Mutational analysis of a minibinder against S-adenosylmethionine decarboxylase

The target is S-adenosylmethionine decarboxylase: MKNIAPQITRQRLLIEGFFTKEVTREVLRDYLFGVAGHLHLRTYGEPTIFSPAGMGKEENQGFDAFIPLIDSGISAYIWSKDKFFSIIIYTCKHFASEAAIAFTKEYFKSQEIEHMSF

The starting binder has 74 residues: MKKTLEELEKELEEVYEKFEKLNKKRGFSLETLRMILEGDNEETQEQFLKSKDKKSQRLFRKMRRIQKKIKKLQ

In silico complex, binder last:
């Protein structure tokens, strides 16, 4: 990919894998604050977490989530039936990718996890 | 009287168990919590705590203090 704005700092990390613990709205909220906290990334608002399933069924369908950071944001997508997560960390500030991956693997108790910087 | 690293680690684990019990074991593992505390991101930690009950907030802040003491011994 051509860098058409080399003067603008950007770091992007995709982390995907399978979780082995139940993921609820609260579990996902805690993840978003936790990973930002571990990476020294500052938050300034509550995450937005959507599920089309409505109340009482979120764990069976999934979640679309975003937490705003002072330095950009973190998106998370959960497929509850497949036990699959896909997470994008997008910052204008440097963060330790290996720390993000380790935190995510531990939090979701994942045995199968992949990542890509882009 | 100063506590040893071993005593501080034991204290951290005891407070963690109380914290986890209040969160019905659906929160952070001890290892995940250590990662968060090592991040030393108090501003983000306080935003995280806003939705937790006051007892959970106090226990978390106690763990943060214990972790700082552990770090000073290392």
């Amino acid at each position: 990919m051509k860098n058409i704005a080399p003067q603008i700092t950007r770091q992007r990390l995709l982390i995907e894998g399978f979780f082995t613990k139940e993921v609820t709205r609260e579990v996902l909220r805690d993840y978003l604050f936790g990973v930002a906290g571990h990476l020294h990334l500052r938050t300034y608002g509550e995450p937005t977490i959507f599920s089309p399933a409505g109340m009482g069924k979120e764990e069976n369908q999934g979640f679309d989530a975003f937490i705003p950071l002072i330095d950009s944001g973190i998106s998370a997508y959960i497929w509850s039936k497949d036990k699959f997560f896909s997470i994008i960390i997008y910052t204008c500030k440097h963060f330790a990718s290996e720390a993000a991956i380790a935190f995510t693997k531990e939090y979701f108790k994942s045995q199968e996890i992949e990542h890509m910087s882009f | 009287m100063k506590k040893t690293l071993e005593e501080l680690e034991k204290e951290l684990e005891e407070v963690y168990e109380k914290f986890e019990k209040l969160n019905k074991k659906r929160g952070f593992s001890l290892e995940t919590l250590r990662m968060i505390l090592e991040g030393d991101n108090e501003e983000t930690q306080e935003q995280f705590l806003k939705s937790k009950d006051k007892k959970s907030q106090r226990l978390f802040r106690k763990m943060r203090r214990i972790q700082k003491k552990i770090k000073k011994l290392q």

All structures and binding effects here are model predictions, and experiments might show something different.

The first mutant is N41I/E43F. Binder N41, in the loop between helices 2 and 3, rests on target G37 and hydrogen-bonds to the backbone of target L41, while binder E43 in helix 3 grazes target R42. Against the starting design, which remains the baseline, the mutant loses on predicted affinity. No reliable complex emerges. Isoleucine cannot make the asparagine's side-chain hydrogen bond, which may contribute.

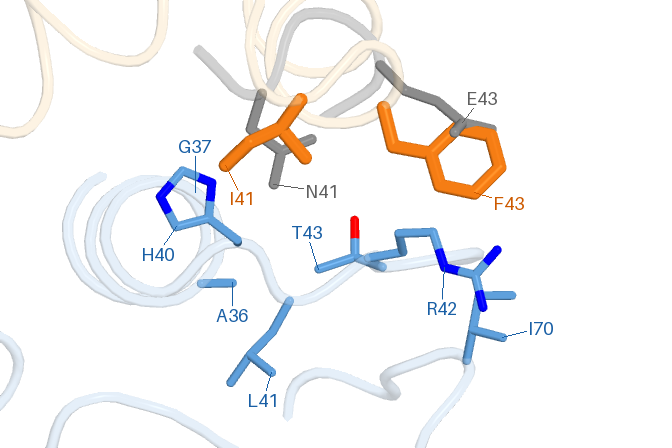
N41I/E43F near target G37, L41 and R42, with old side chains in gray, new ones in orange and target residues in blue. Here and below, any dashes link polar atoms that lie close in one sampled model; some don't hold up in repeat predictions, and the text doesn't count them.

F28I/T32I/S51G alters binder F28, a loop residue lying against target D30, G34 and Y107; binder T32 in helix 2, against target F103 and Y107; and binder S51 in helix 3, hydrogen-bonded to target R29. The model expects binding to rise, and the mutant becomes the baseline. Binder I32 contacts target F103, E106 and Y107, whereas binder I28 only skims target D30 and binder G51 has no stable partner. The backbone of binder K50 picks up target R29. Isoleucine plausibly suits the aromatic patch better than polar threonine, though its share of the gain is not isolated.

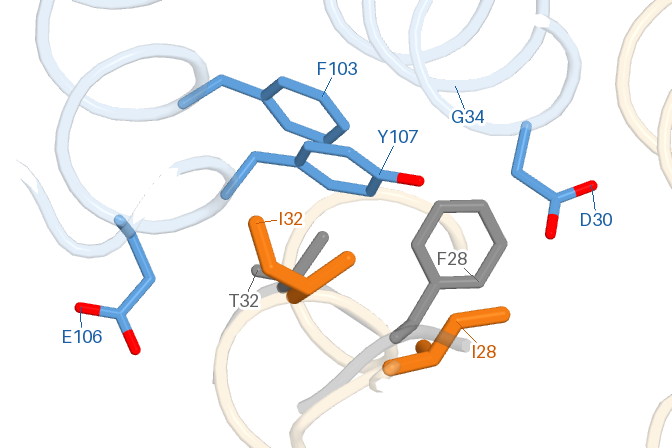
T32I and F28I with target D30, G34, F103, E106 and Y107.

G27T/E38S replaces binder G27, whose loop backbone hydrogen-bonds to target K21, and binder E38 in helix 2, which brushes target H40. With these mutations, the binder is predicted to bind far worse. The model cannot place it with confidence. The loop may need a backbone shape that glycine adopts more easily than branched threonine.

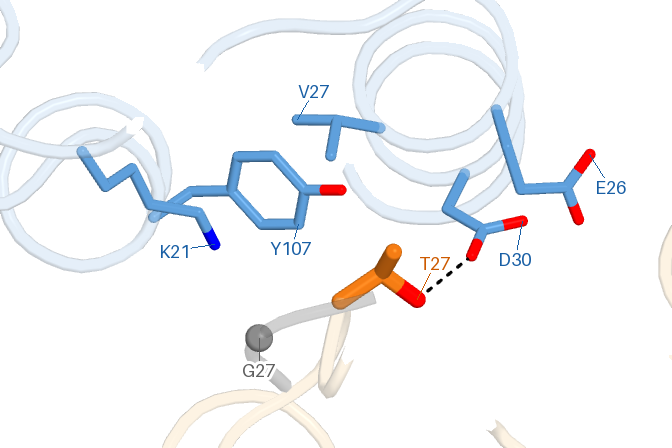
G27T with target K21, E26, V27 and D30.

N41G/F48Y changes binder N41, now only loosely touching target G37 and H40 to R42, and binder F48 in helix 3, which sits against target D30 and F33. In the model's view, the pair is a large loss for binding. No dependable pose shows why. Glycine may loosen the loop, or the tyrosine hydroxyl may fit poorly.

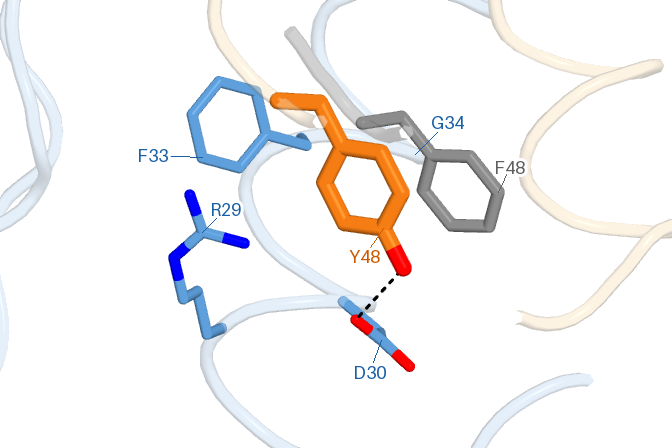
F48Y with target R29, D30, F33 and G34.

In R26G/T44I, binder R26 in helix 1 starts with a salt bridge to target D30, and binder T44 in helix 3 touches target G37 and hydrogen-bonds to the target L41 backbone. The predicted call is weakened binding relative to the baseline. Binder I44 nestles among target F33, A36, G37 and T43, while binder G26 hardly reaches the target. The added nonpolar contact apparently does not repay the lost polar bonds.

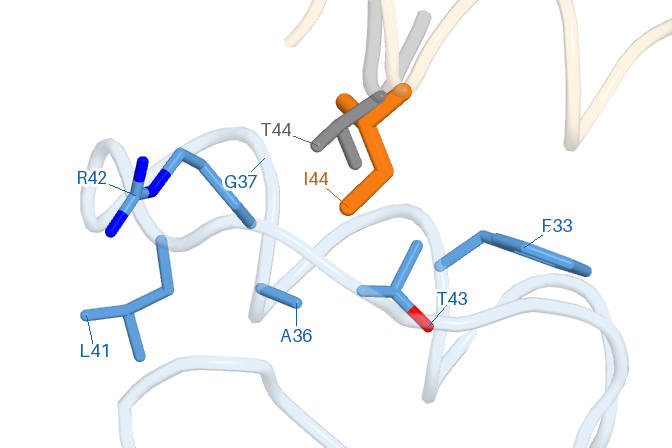
T44I with target F33, A36, G37 and T43.

I32K/D40Y changes binder I32, seated on target F103, E106 and Y107, and binder D40, a loop residue in marginal contact with target H40. Against the baseline, it loses heavily on predicted affinity. The bound arrangement is uncertain. A charge on the aromatic patch is probably costly, and tyrosine may also crowd the loop.

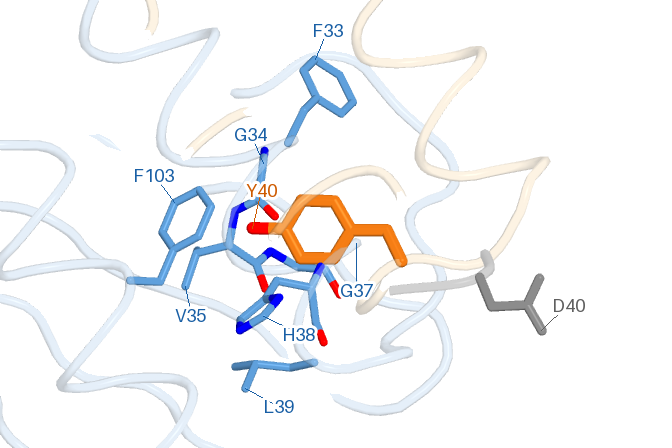
D40Y laid onto the baseline pose, near target F33, G37, H38 and F103.

E31K/F48W replaces binder E31 in helix 2, which lies against the similarly negative target E106, and binder F48, on target D30 and F33. The model expects binding to rise, and both mutations are carried forward. Binder K31 forms a salt bridge with target E106. Binder W48 keeps the ring contacts and hydrogen-bonds to target D30 and, through its backbone, to target R29. Turning repulsion into attraction and adding an indole hydrogen-bond donor are both plausible causes.

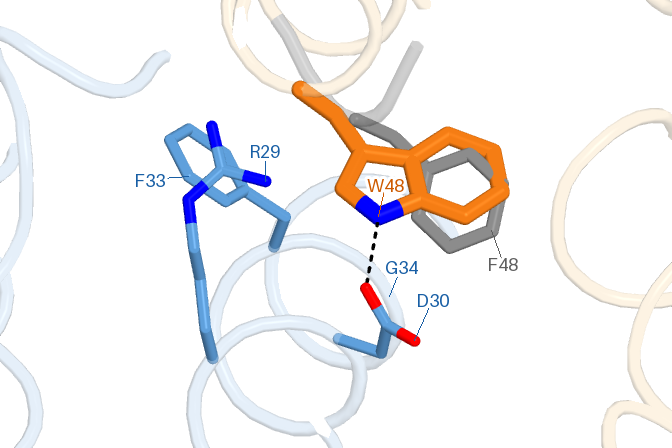
F48W with target R29, D30, F33 and G34.

K31L/E38Q/N41H alters binder K31, paired with target E106; binder E38, at the fringe of target H38 and H40; and binder N41, again touching target G37 and bonded to the target L41 backbone. With these changes, the binder is expected to bind worse. Binder L31 touches target E106 without a salt bridge. Binder H41 shifts to target H40 and R42, bonding to the former's backbone, and binder G39 loses its bond to target H40. The new contacts seem to be worth less than those displaced.

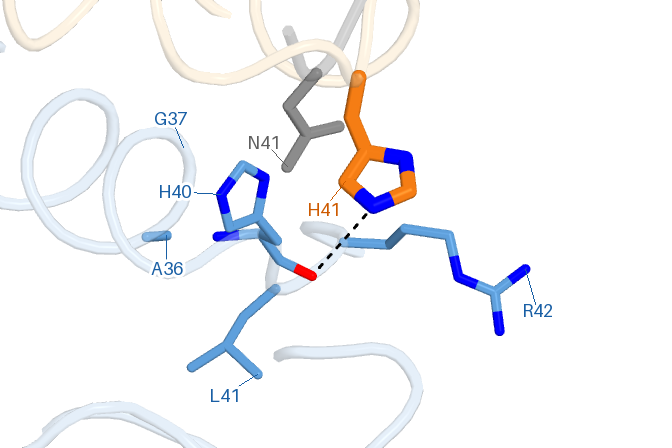
N41H with target G37, H40, L41 and R42.

Q47W/W48N/G51Y lies within helix 3. Binder Q47 hydrogen-bonds to target R29 and T43 and leans on target F33, binder W48 engages target R29, D30 and F33, and binder G51 grazes target R29. The model reads this as a large loss for binding. It finds no convincing pose, perhaps because the glutamine's hydrogen bonds and the tryptophan's ring disappear together.

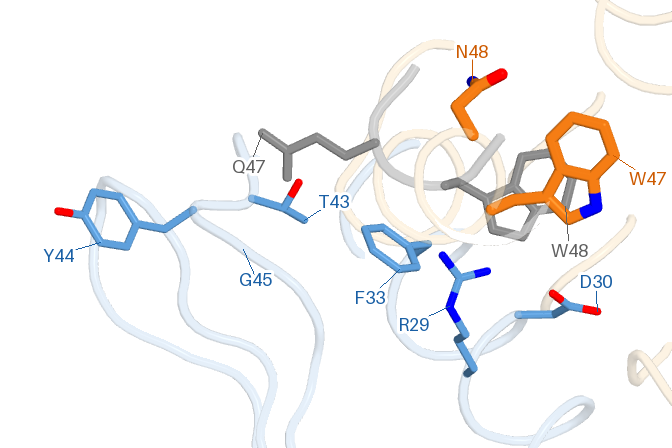
Q47W and W48N laid onto the baseline pose, near target R29, D30, F33 and T43.

I28Y/N41S/W48F changes binder I28, lightly touching target D30; binder N41, on target G37 and L41; and binder W48, on target R29, D30 and F33. The computed call is greatly weakened binding. Binder Y28 gains a hydrogen bond to target D30, but binder F48 makes none and binder S41 has no lasting contact. Binder G27 and T44 also lose hydrogen bonds, suggesting a disturbance across the interface.

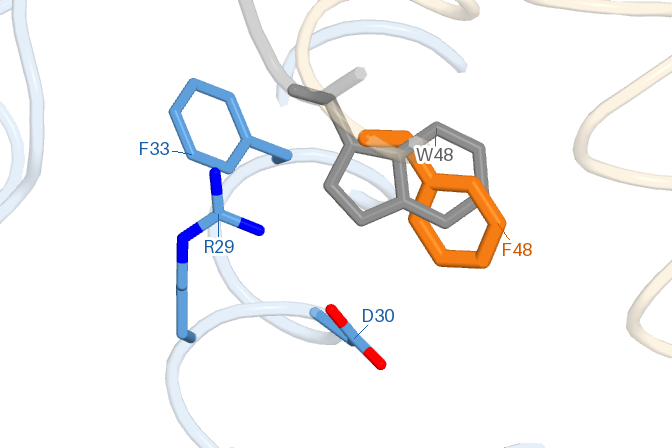
W48F with target R29, D30 and F33.

I36M changes a binder helix 2 residue that rests on target G34 and F103. The mutant roughly ties with the baseline on predicted affinity and is not kept. Methionine reaches the same partners, so this site seems to accept either nonpolar shape.

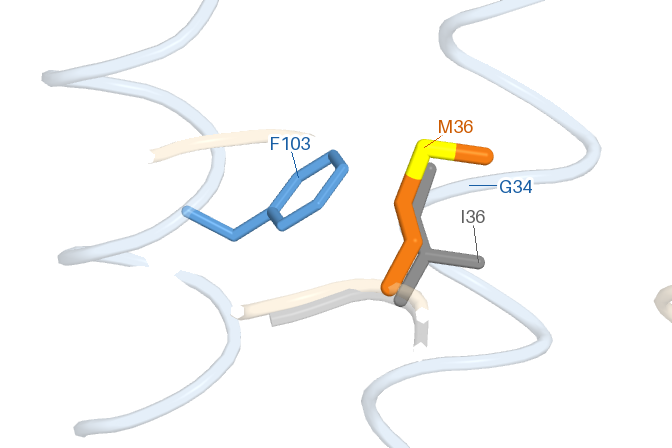
I36M with target G34 and F103.

N41G/W48F replaces the binder side chains that hydrogen-bond to the target L41 backbone and to target D30, respectively. The model expects binding to fall. Binder F48 retains the ring contacts without the bond to target D30, binder G41 disengages, and binder T44 loses its bonds to the target backbone. This fits a preference for asparagine and tryptophan, without separating their effects.

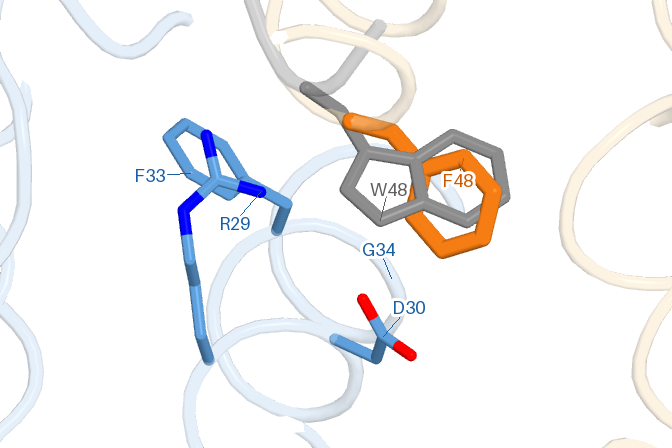
W48F with target R29, D30, F33 and G34.

M35L/E43I alters binder M35 in helix 2, which lies on target H38 and F103 with a backbone hydrogen bond to the histidine, and binder E43, just within reach of target R42. So modified, the binder is predicted to bind about equally well, and the baseline stays. Binder L35 preserves the methionine's contacts, and binder I43 settles against target R42. The extra contact brings no evident net benefit.

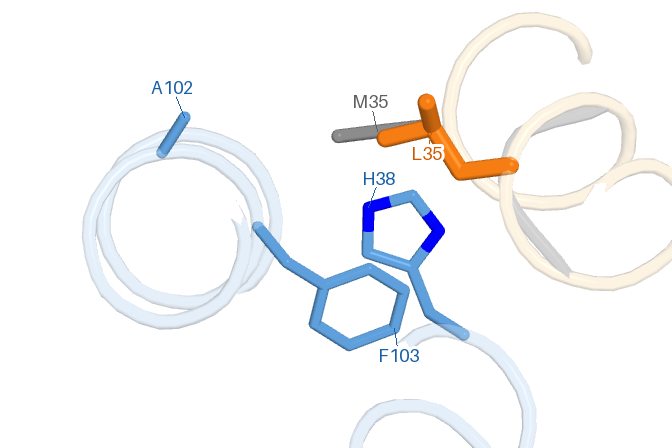
M35L with target H38, A102 and F103.

I28N/T44F/K52N changes binder I28, beside target D30; binder T44, bonded to the backbone of target L41 and T43; and binder K52, a loop residue salt-bridged to target D30. The model sees a large loss for binding. It gives no trustworthy structure, but phenylalanine may be too bulky so near the target backbone, and it lacks the threonine hydroxyl.

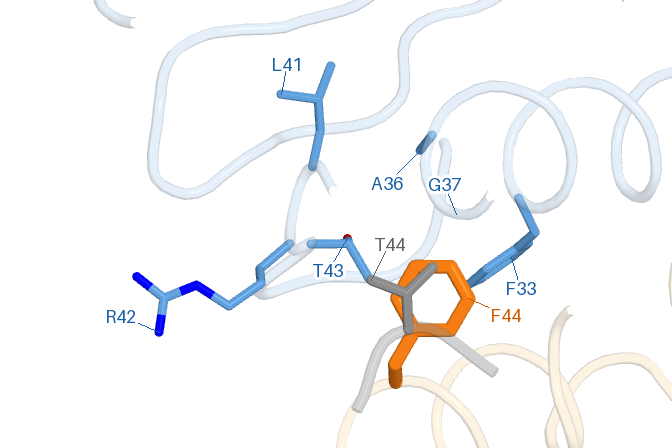
T44F with target F33, G37, L41 and T43.

D40M replaces a binder loop residue that has no persistent target contact in this baseline. The predicted call is greatly weakened binding. Binder M40 reaches target F33 and G37, but binder M35 and N41 lose their hydrogen bonds to target H38 and L41, and binder I36 leaves target F103. Methionine probably finds room by displacing its neighbors.

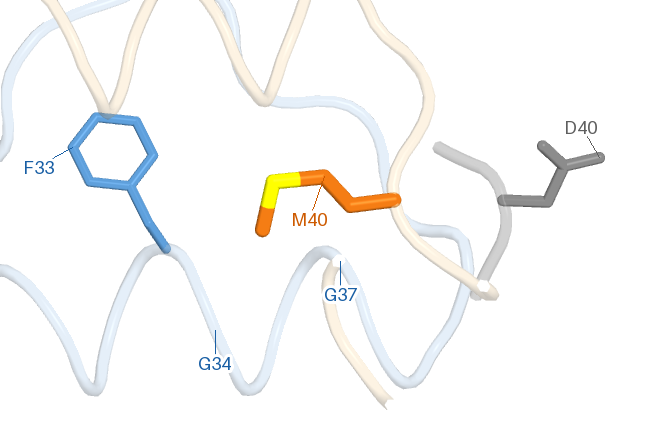
D40M with target F33, G34 and G37.

K52Y replaces the binder lysine that forms a salt bridge with target D30. The mutant wins on predicted affinity and becomes the baseline. Binder Y52 hydrogen-bonds to target D30, and binder I28 now rests on that aspartate, while binder W48 keeps only its hydrogen bond there. The contacts do not fully explain the gain. A neutral donor may suit an aspartate whose neighbor, target R29, is positive.

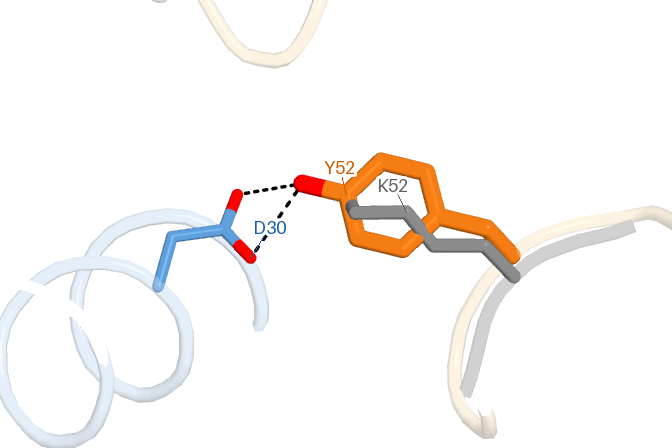
K52Y with target D30.

T44E/Q47S/W48H changes binder T44, now bonded to target T43; binder Q47, spanning target R29, F33, T43 and Y44; and binder W48, on target R29, D30 and F33. The model expects binding to fall sharply. Binder H48 keeps the tryptophan's partners, but neither binder E44 nor S47 hydrogen-bonds to target T43, and binder N41 loses its bond to target L41. Loss of this polar network is the likely cause.

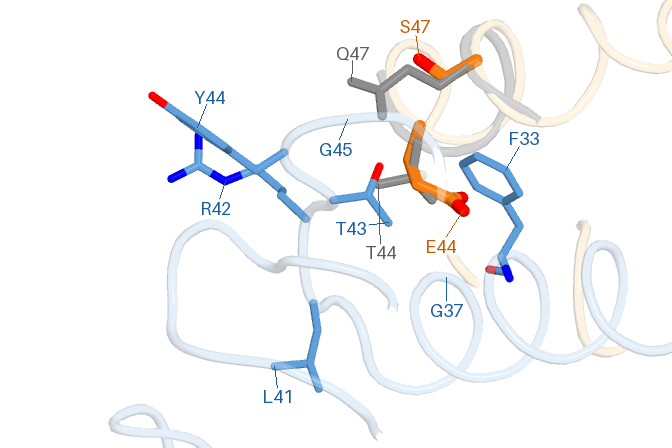
Q47S and T44E with target F33, L41, T43 and Y44.

G27Q/W48N replaces binder G27, bonded through its backbone to target K21, and binder W48, which covers target F33 and bonds to target R29 and D30. With both mutations, the binder is predicted to bind far worse. Its placement is unresolved. Each position has appeared in other strongly unfavorable mutants, so losing either the flexible glycine or the aromatic ring could be responsible.

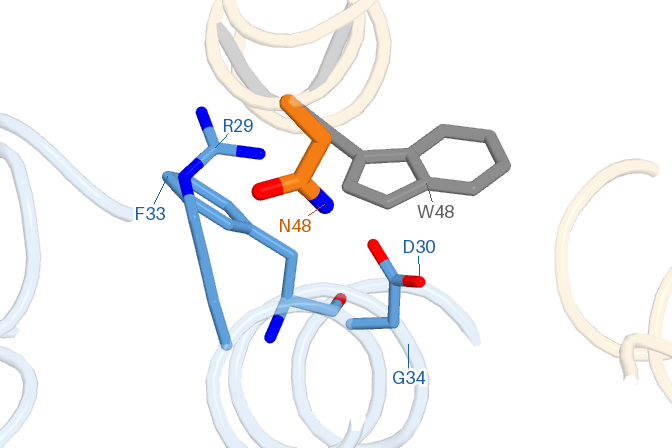
W48N laid onto the baseline pose, near target R29, D30 and F33.

The best design carries F28I/E31K/T32I/F48W/S51G/K52Y, has a confidently modelled interface, and is predicted to bind far better than the start: MKKTLEELEKELEEVYEKFEKLNKKRGISLKILRMILEGDNEETQEQWLKGYDKKSQRLFRKMRRIQKKIKKLQ

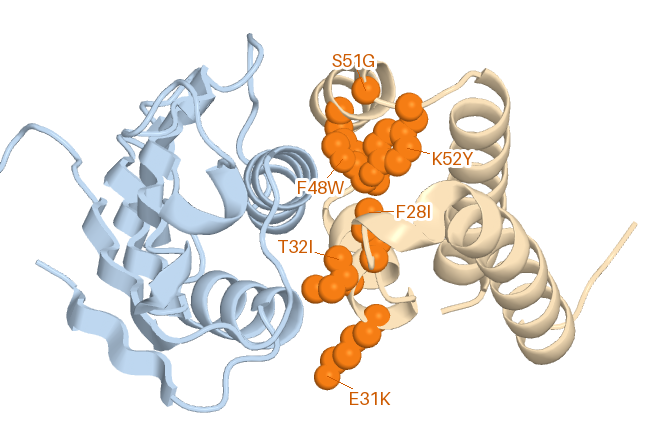
The final complex, with the target in pale blue, the binder in pale orange and side chains that differ from the start as orange spheres.

The predictions favor a binder whose helix 2 presents a nonpolar face to target F103 and its surroundings, with isoleucine at binder position 32, methionine or leucine at 35, and isoleucine or methionine at 36. Lysine at binder position 31 complements target E106. Around target D30 and F33, they favor an arginine at binder position 26 and aromatic hydrogen-bond donors, tryptophan at 48 and tyrosine at 52. Only the tyrosine's benefit is shown by a single mutation. The target loop from L41 to Y44 appears best served by the neutral polar side chains of binder N41, T44 and Q47, which bond to its backbone.

The predictions disfavor mutants that replace those polar residues or binder G27, put a charge at binder position 32, or remove the ring at 48, although each of these is tested only alongside other mutations. They also disfavor bulky replacements for binder D40. On this surface, added nonpolar contact is not expected to help when it costs the hydrogen bonds that hold the binder against the target loop.